Q: The target is a type II toxin-antitoxin system death-on-curing family toxin: MSSTIFYFDIKHAIEVHDWIIKKSGGLCGNREIHLLESALEHIQHDLYYPTIEEKLKHLIIAVNKFHPFNDGNKRSSLVLGAYFLEINGYDYCIKRFMYHMEEIVVWLAEGKINDKLLLEILVSIINEDELSESTKMKIIEAVWQIN

The starting minibinder is: MDLSKMTLEEIRKIEDERVELLRELFKKPGGIDSPEFQEAYEEHLDFIQDFVYWLVENGYDVFLKKKK

A: All structures and binding changes here are computed predictions, not experimental observations.

Q: Does valine in place of Ile48 weaken the binder?

A: No, predicted binding strengthens, making this the incumbent. Valine touches the same target residues, Tyr83, Glu86 and Ile87, so the smaller side chain may simply fit better. Binder Tyr53 gains a hydrogen bond to the target's backbone, while binder Gln49 loses one.

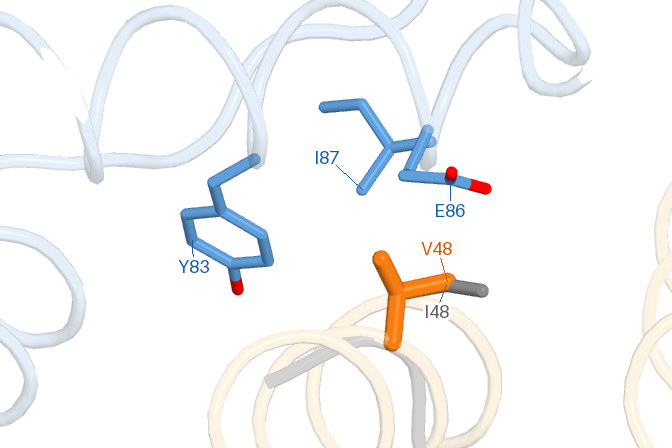
Valine (orange) in place of Ile48 (gray), with target Tyr83, Glu86 and Ile87 (blue). Here and below, any dashes link polar atoms that lie close in one sampled model; some don't hold up in repeat predictions, and the text doesn't count them.

Q: How does tryptophan in place of Glu57 affect recognition?

A: Predicted recognition suffers, so the incumbent stays. Tryptophan lies against target Trp19 and Lys23 but gives up glutamate's salt bridge to that lysine, a likely cost.

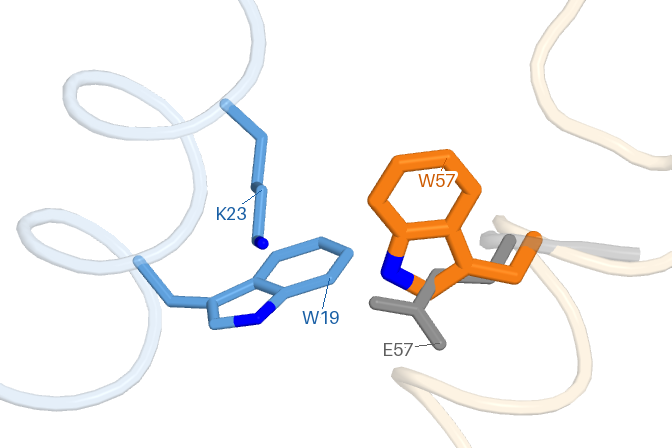
Tryptophan in place of Glu57, with target Trp19 and Lys23.

Q: If glutamate in place of Tyr53 were the only difference, would binding remain the same?

A: No, it is predicted to fall sharply. Tyrosine rests on target Val16 and Trp19 and hydrogen-bonds to the backbone of target Glu15. The variant has no reliable pose, but a charge probably suits this nonpolar patch poorly.

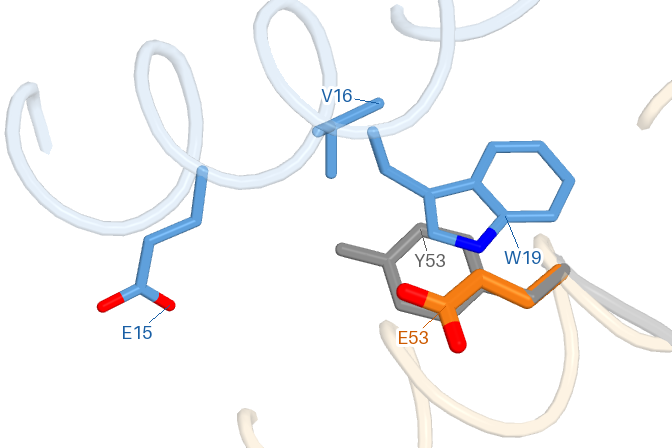
Glutamate in place of Tyr53, overlaid on the earlier pose, with target Glu15, Val16 and Trp19.

Q: Do aspartates in place of Leu45 and Phe63 weaken binding?

A: Yes, greatly, in the prediction. Leu45 normally nestles against target Phe8, His12 and Ile87, and Phe63 against target Arg75. The variant cannot be placed confidently. Losing hydrophobic packing may explain this, though neither replacement can be singled out.

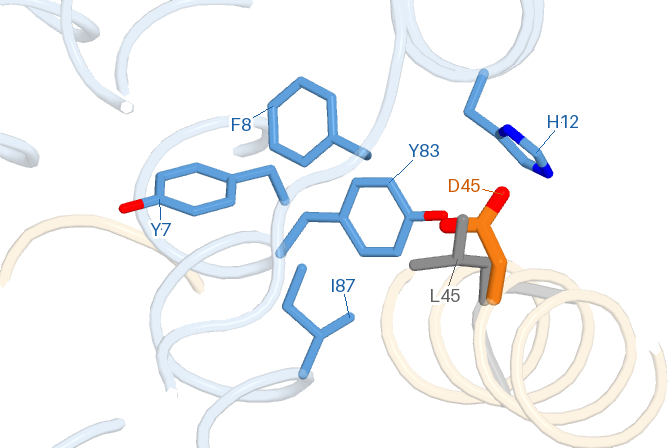
Aspartate in place of Leu45, overlaid on the earlier pose, with target Tyr7, Phe8, His12, Tyr83 and Ile87.

Q: What does threonine in place of Val56 do to recognition?

A: Predicted recognition suffers badly, and the pose becomes uncertain. Valine contacts target Trp19 and Val79. Threonine is similar in shape, so its hydroxyl is probably unwelcome among these nonpolar neighbours.

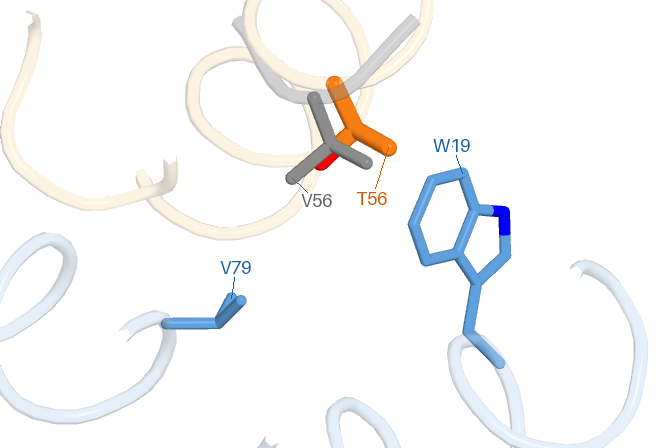
Threonine in place of Val56, overlaid on the earlier pose, with target Trp19 and Val79.

Q: With leucine in place of Val52, would binding remain the same?

A: Yes, roughly, as modelled, so valine stays. Leucine keeps target Tyr83 and reaches target Ala82, but binder Tyr53 and Val56 lose contacts, perhaps offsetting the gains.

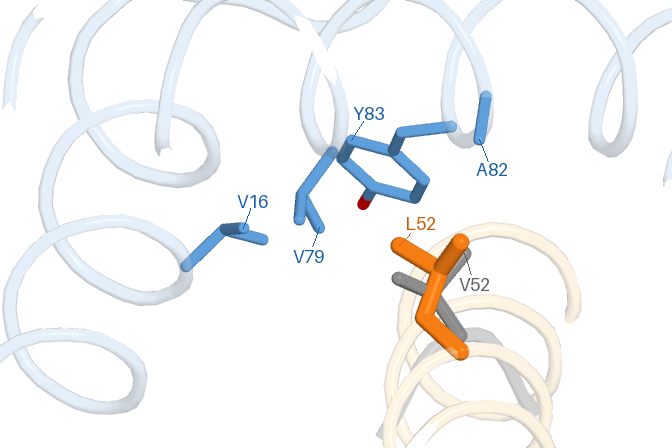
Leucine in place of Val52, with target Val16, Val79, Ala82 and Tyr83.

Q: Do methionine in place of Leu22 and glutamine in place of Tyr53 weaken binding?

A: Yes, predicted binding is far weaker, with no dependable pose. In the incumbent, Leu22 meets target Phe6, and Tyr53 covers target Val16 and Trp19. The earlier glutamate trial makes the missing ring a suspect, although methionine may contribute.

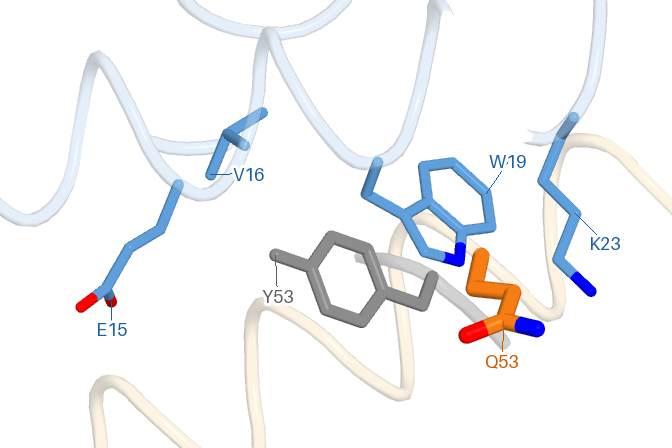
Glutamine in place of Tyr53, with target Glu15, Val16, Trp19 and Lys23.

Q: How do arginine in place of Leu55 and serine in place of Asp61 affect recognition?

A: Predicted recognition improves greatly, and both join the incumbent. Where leucine merely touches target Glu86, arginine forms a salt bridge and also reaches target Ile94. Serine removes a negative charge from the binder's loop near target Glu102, to which the backbone of binder Val62 now hydrogen-bonds. Either replacement could be responsible.

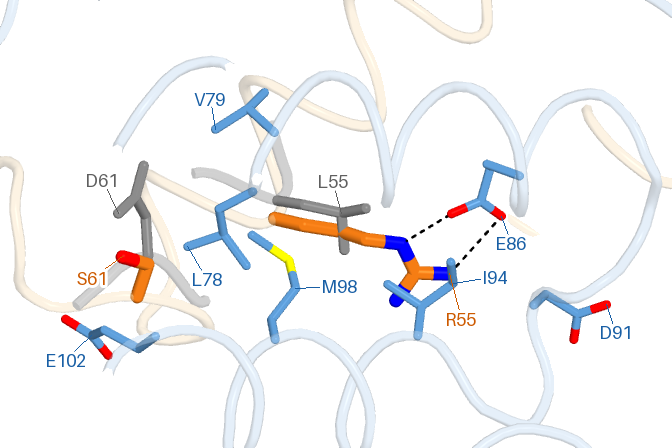
Arginine in place of Leu55 and serine in place of Asp61, with target Leu78, Val79, Glu86, Asp91, Ile94, Met98 and Glu102.

Q: If asparagine in place of Val62 were the only change, would binding stay level?

A: No, it is predicted to increase, and asparagine is kept. Both residues bond to target Glu102 through their backbone. Binder Ser61 now hydrogen-bonds to that glutamate too, suggesting a better-seated loop.

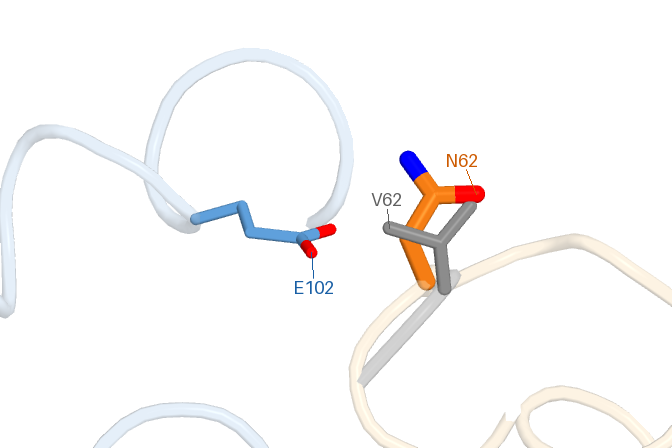
Asparagine in place of Val62, with target Glu102.

Q: Do arginine in place of the binder's Glu15 and glycine in place of Ser61 weaken binding?

A: Yes, predicted binding weakens, and neither is kept. Arginine turns repulsion from target Glu86 and Asp91 into salt bridges, while glycine loses serine's hydrogen bond to target Glu102. A looser loop might outweigh the new bridges, but this trial cannot separate the effects.

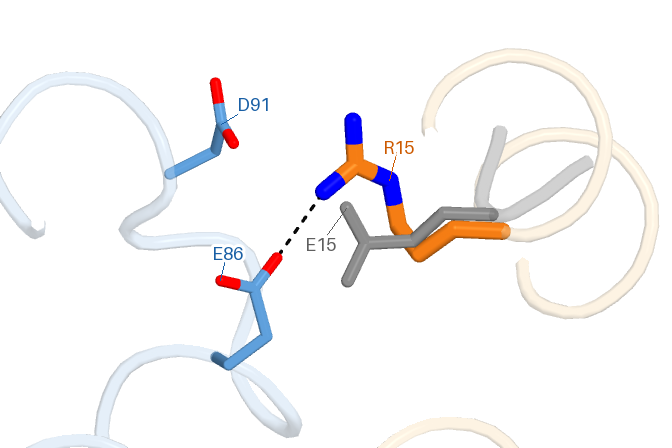
Arginine in place of binder Glu15, with target Glu86 and Asp91.

Q: What happens to recognition with isoleucine in place of Leu22 and methionine in place of Gln49?

A: It looks essentially the same in the prediction, so the incumbent stands. Position 22 only grazes the target either way. Methionine trades glutamine's hydrogen bond to target Glu15 for packing against target His12 and Glu15, possibly an even exchange.

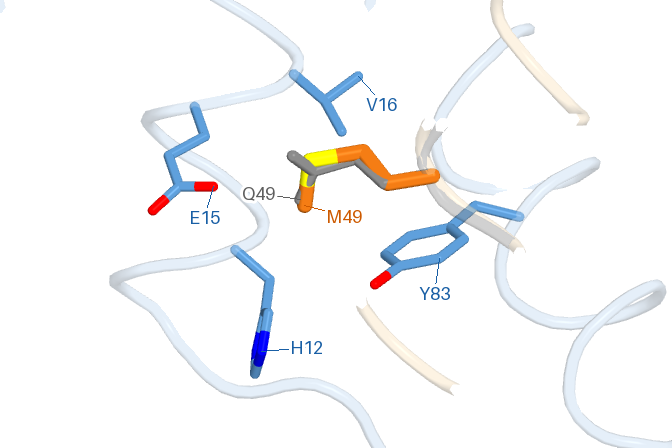
Methionine in place of Gln49, with target His12, Glu15, Val16 and Tyr83.

Q: With isoleucine in place of Phe26 and methionine in place of Lys66, would binding remain the same?

A: Yes, predicted binding is similar, and neither is adopted. Isoleucine sits more snugly against target Thr4, and methionine brushes target Glu102 where lysine has no steady partner. Binder Ser61, however, loses its hydrogen bond there.

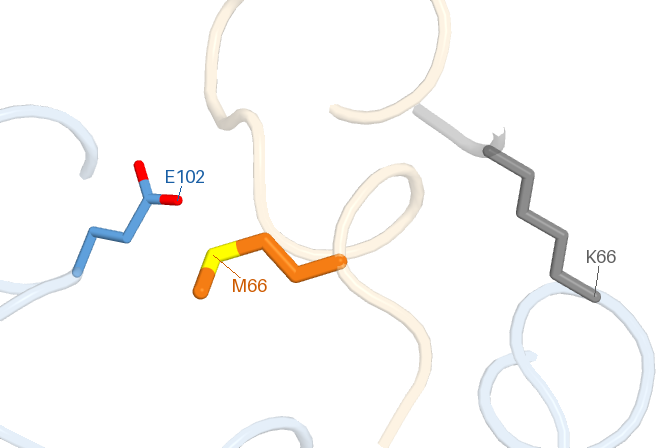
Methionine in place of Lys66, with target Glu102 and the earlier binder overlaid on the new pose.

Q: Do phenylalanine in place of Val19 and lysine in place of Phe26 weaken binding?

A: No, predicted binding strengthens, and both carry forward. Valine makes no lasting contact, whereas phenylalanine reaches target Phe6, Ile87, Asn88 and Gly89. Lysine turns a glancing touch on target Thr4 into a hydrogen bond. Filling a gap, adding that bond, or both may help.

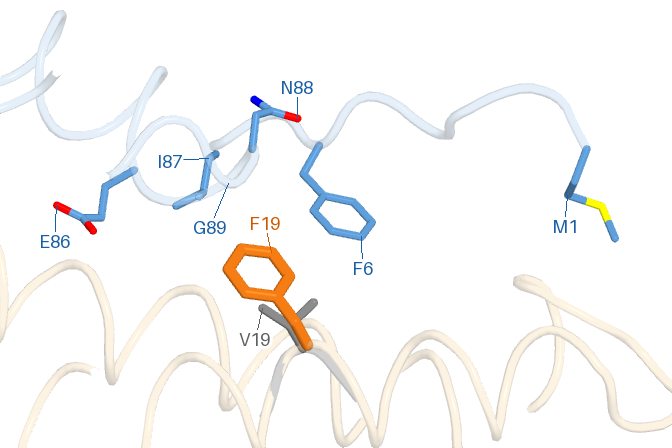
Phenylalanine in place of Val19, with target Phe6, Ile87, Asn88 and Gly89.

Q: How do arginine in place of Phe19 and tryptophan in place of His44 affect recognition?

A: Modelled recognition hardly changes, so the incumbent remains. Arginine exchanges the ring's packing for a salt bridge to target Asp91, which may compensate. Tryptophan preserves histidine's contacts with target Phe6 and Ile87.

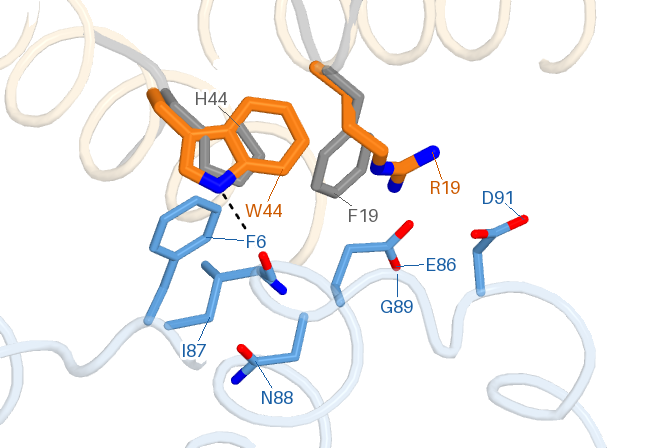
Arginine in place of Phe19 and tryptophan in place of His44, with target Phe6, Ile87, Asn88, Gly89 and Asp91.

Q: With phenylalanine in place of Tyr53 and aspartate in place of Glu57, would binding stay the same?

A: Yes, about the same is predicted, and neither is kept. The ring still covers target Val16 and Trp19, and the shorter acid still pairs with target Lys23. Tyrosine's hydroxyl appears dispensable.

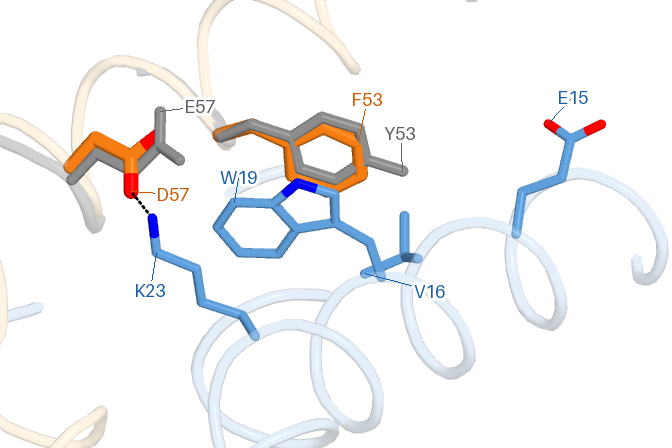
Phenylalanine in place of Tyr53 and aspartate in place of Glu57, with target Val16, Trp19 and Lys23.

Q: Do tryptophan in place of Val48 and phenylalanine in place of Tyr53 weaken binding?

A: Yes, predicted binding is much weaker. Phenylalanine retains tyrosine's packing, as in the previous trial, so suspicion falls on tryptophan. It adds target Asp91 to valine's contacts, but binder Arg12 and Glu15 lose packing nearby, suggesting crowding.

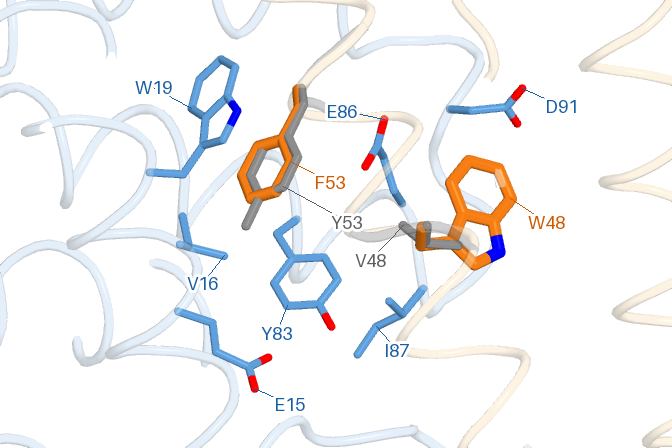
Tryptophan in place of Val48 and phenylalanine in place of Tyr53, with target Val16, Trp19, Tyr83, Glu86, Ile87 and Asp91.

Q: What do isoleucine in place of Val52 and phenylalanine in place of Tyr53 do to recognition?

A: Predicted recognition is essentially unchanged, and the incumbent holds. The ring keeps its contacts, while isoleucine extends beyond target Tyr83 to Ala82 and Glu86 without evident benefit.

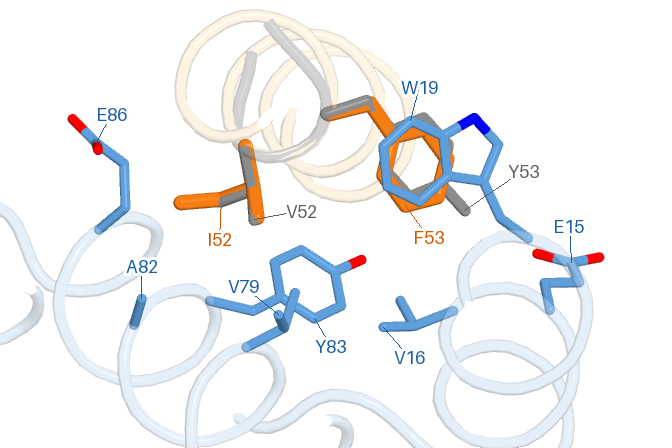
Isoleucine in place of Val52 and phenylalanine in place of Tyr53, with target Val16, Trp19, Ala82, Tyr83 and Glu86.

Q: Which design is best overall?

A: The one carrying Phe19, Lys26, Val48, Arg55, Ser61 and Asn62, predicted to bind far better than the start: MDLSKMTLEEIRKIEDERFELLRELKKKPGGIDSPEFQEAYEEHLDFVQDFVYWRVENGYSNFLKKKK

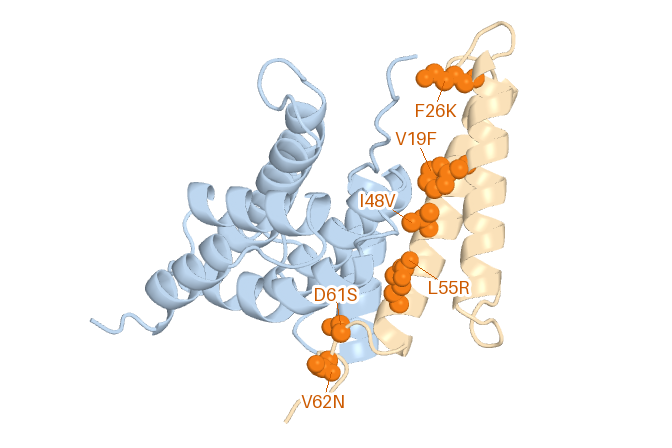
The final complex, with the target pale blue, the binder pale orange and side chains that differ from the start as orange spheres.

Q: What does this target want from a binder?

A: The predictions favor a largely nonpolar face on the binder's second helix: leucine at 45, compact valine at 48 and an aliphatic residue at 52 around target Tyr83 and Ile87, then an aromatic ring at 53 and valine at 56 against target Trp19.

Around that core, they favor an acid at binder position 57 for target Lys23, and Ser61 and Asn62 in the binder's loop beside target Glu102, followed by hydrophobic Phe63. Binder Arg55, Phe19 and Lys26 appear to suit target Glu86, Phe6 and Thr4 respectively, although they, like positions 45, 61 and 63, are judged only through paired replacements.

They disfavor polar replacements at binder positions 53 and 56, and probably great bulk at 48. Extra contacts or salt bridges alone do not guarantee better predicted binding.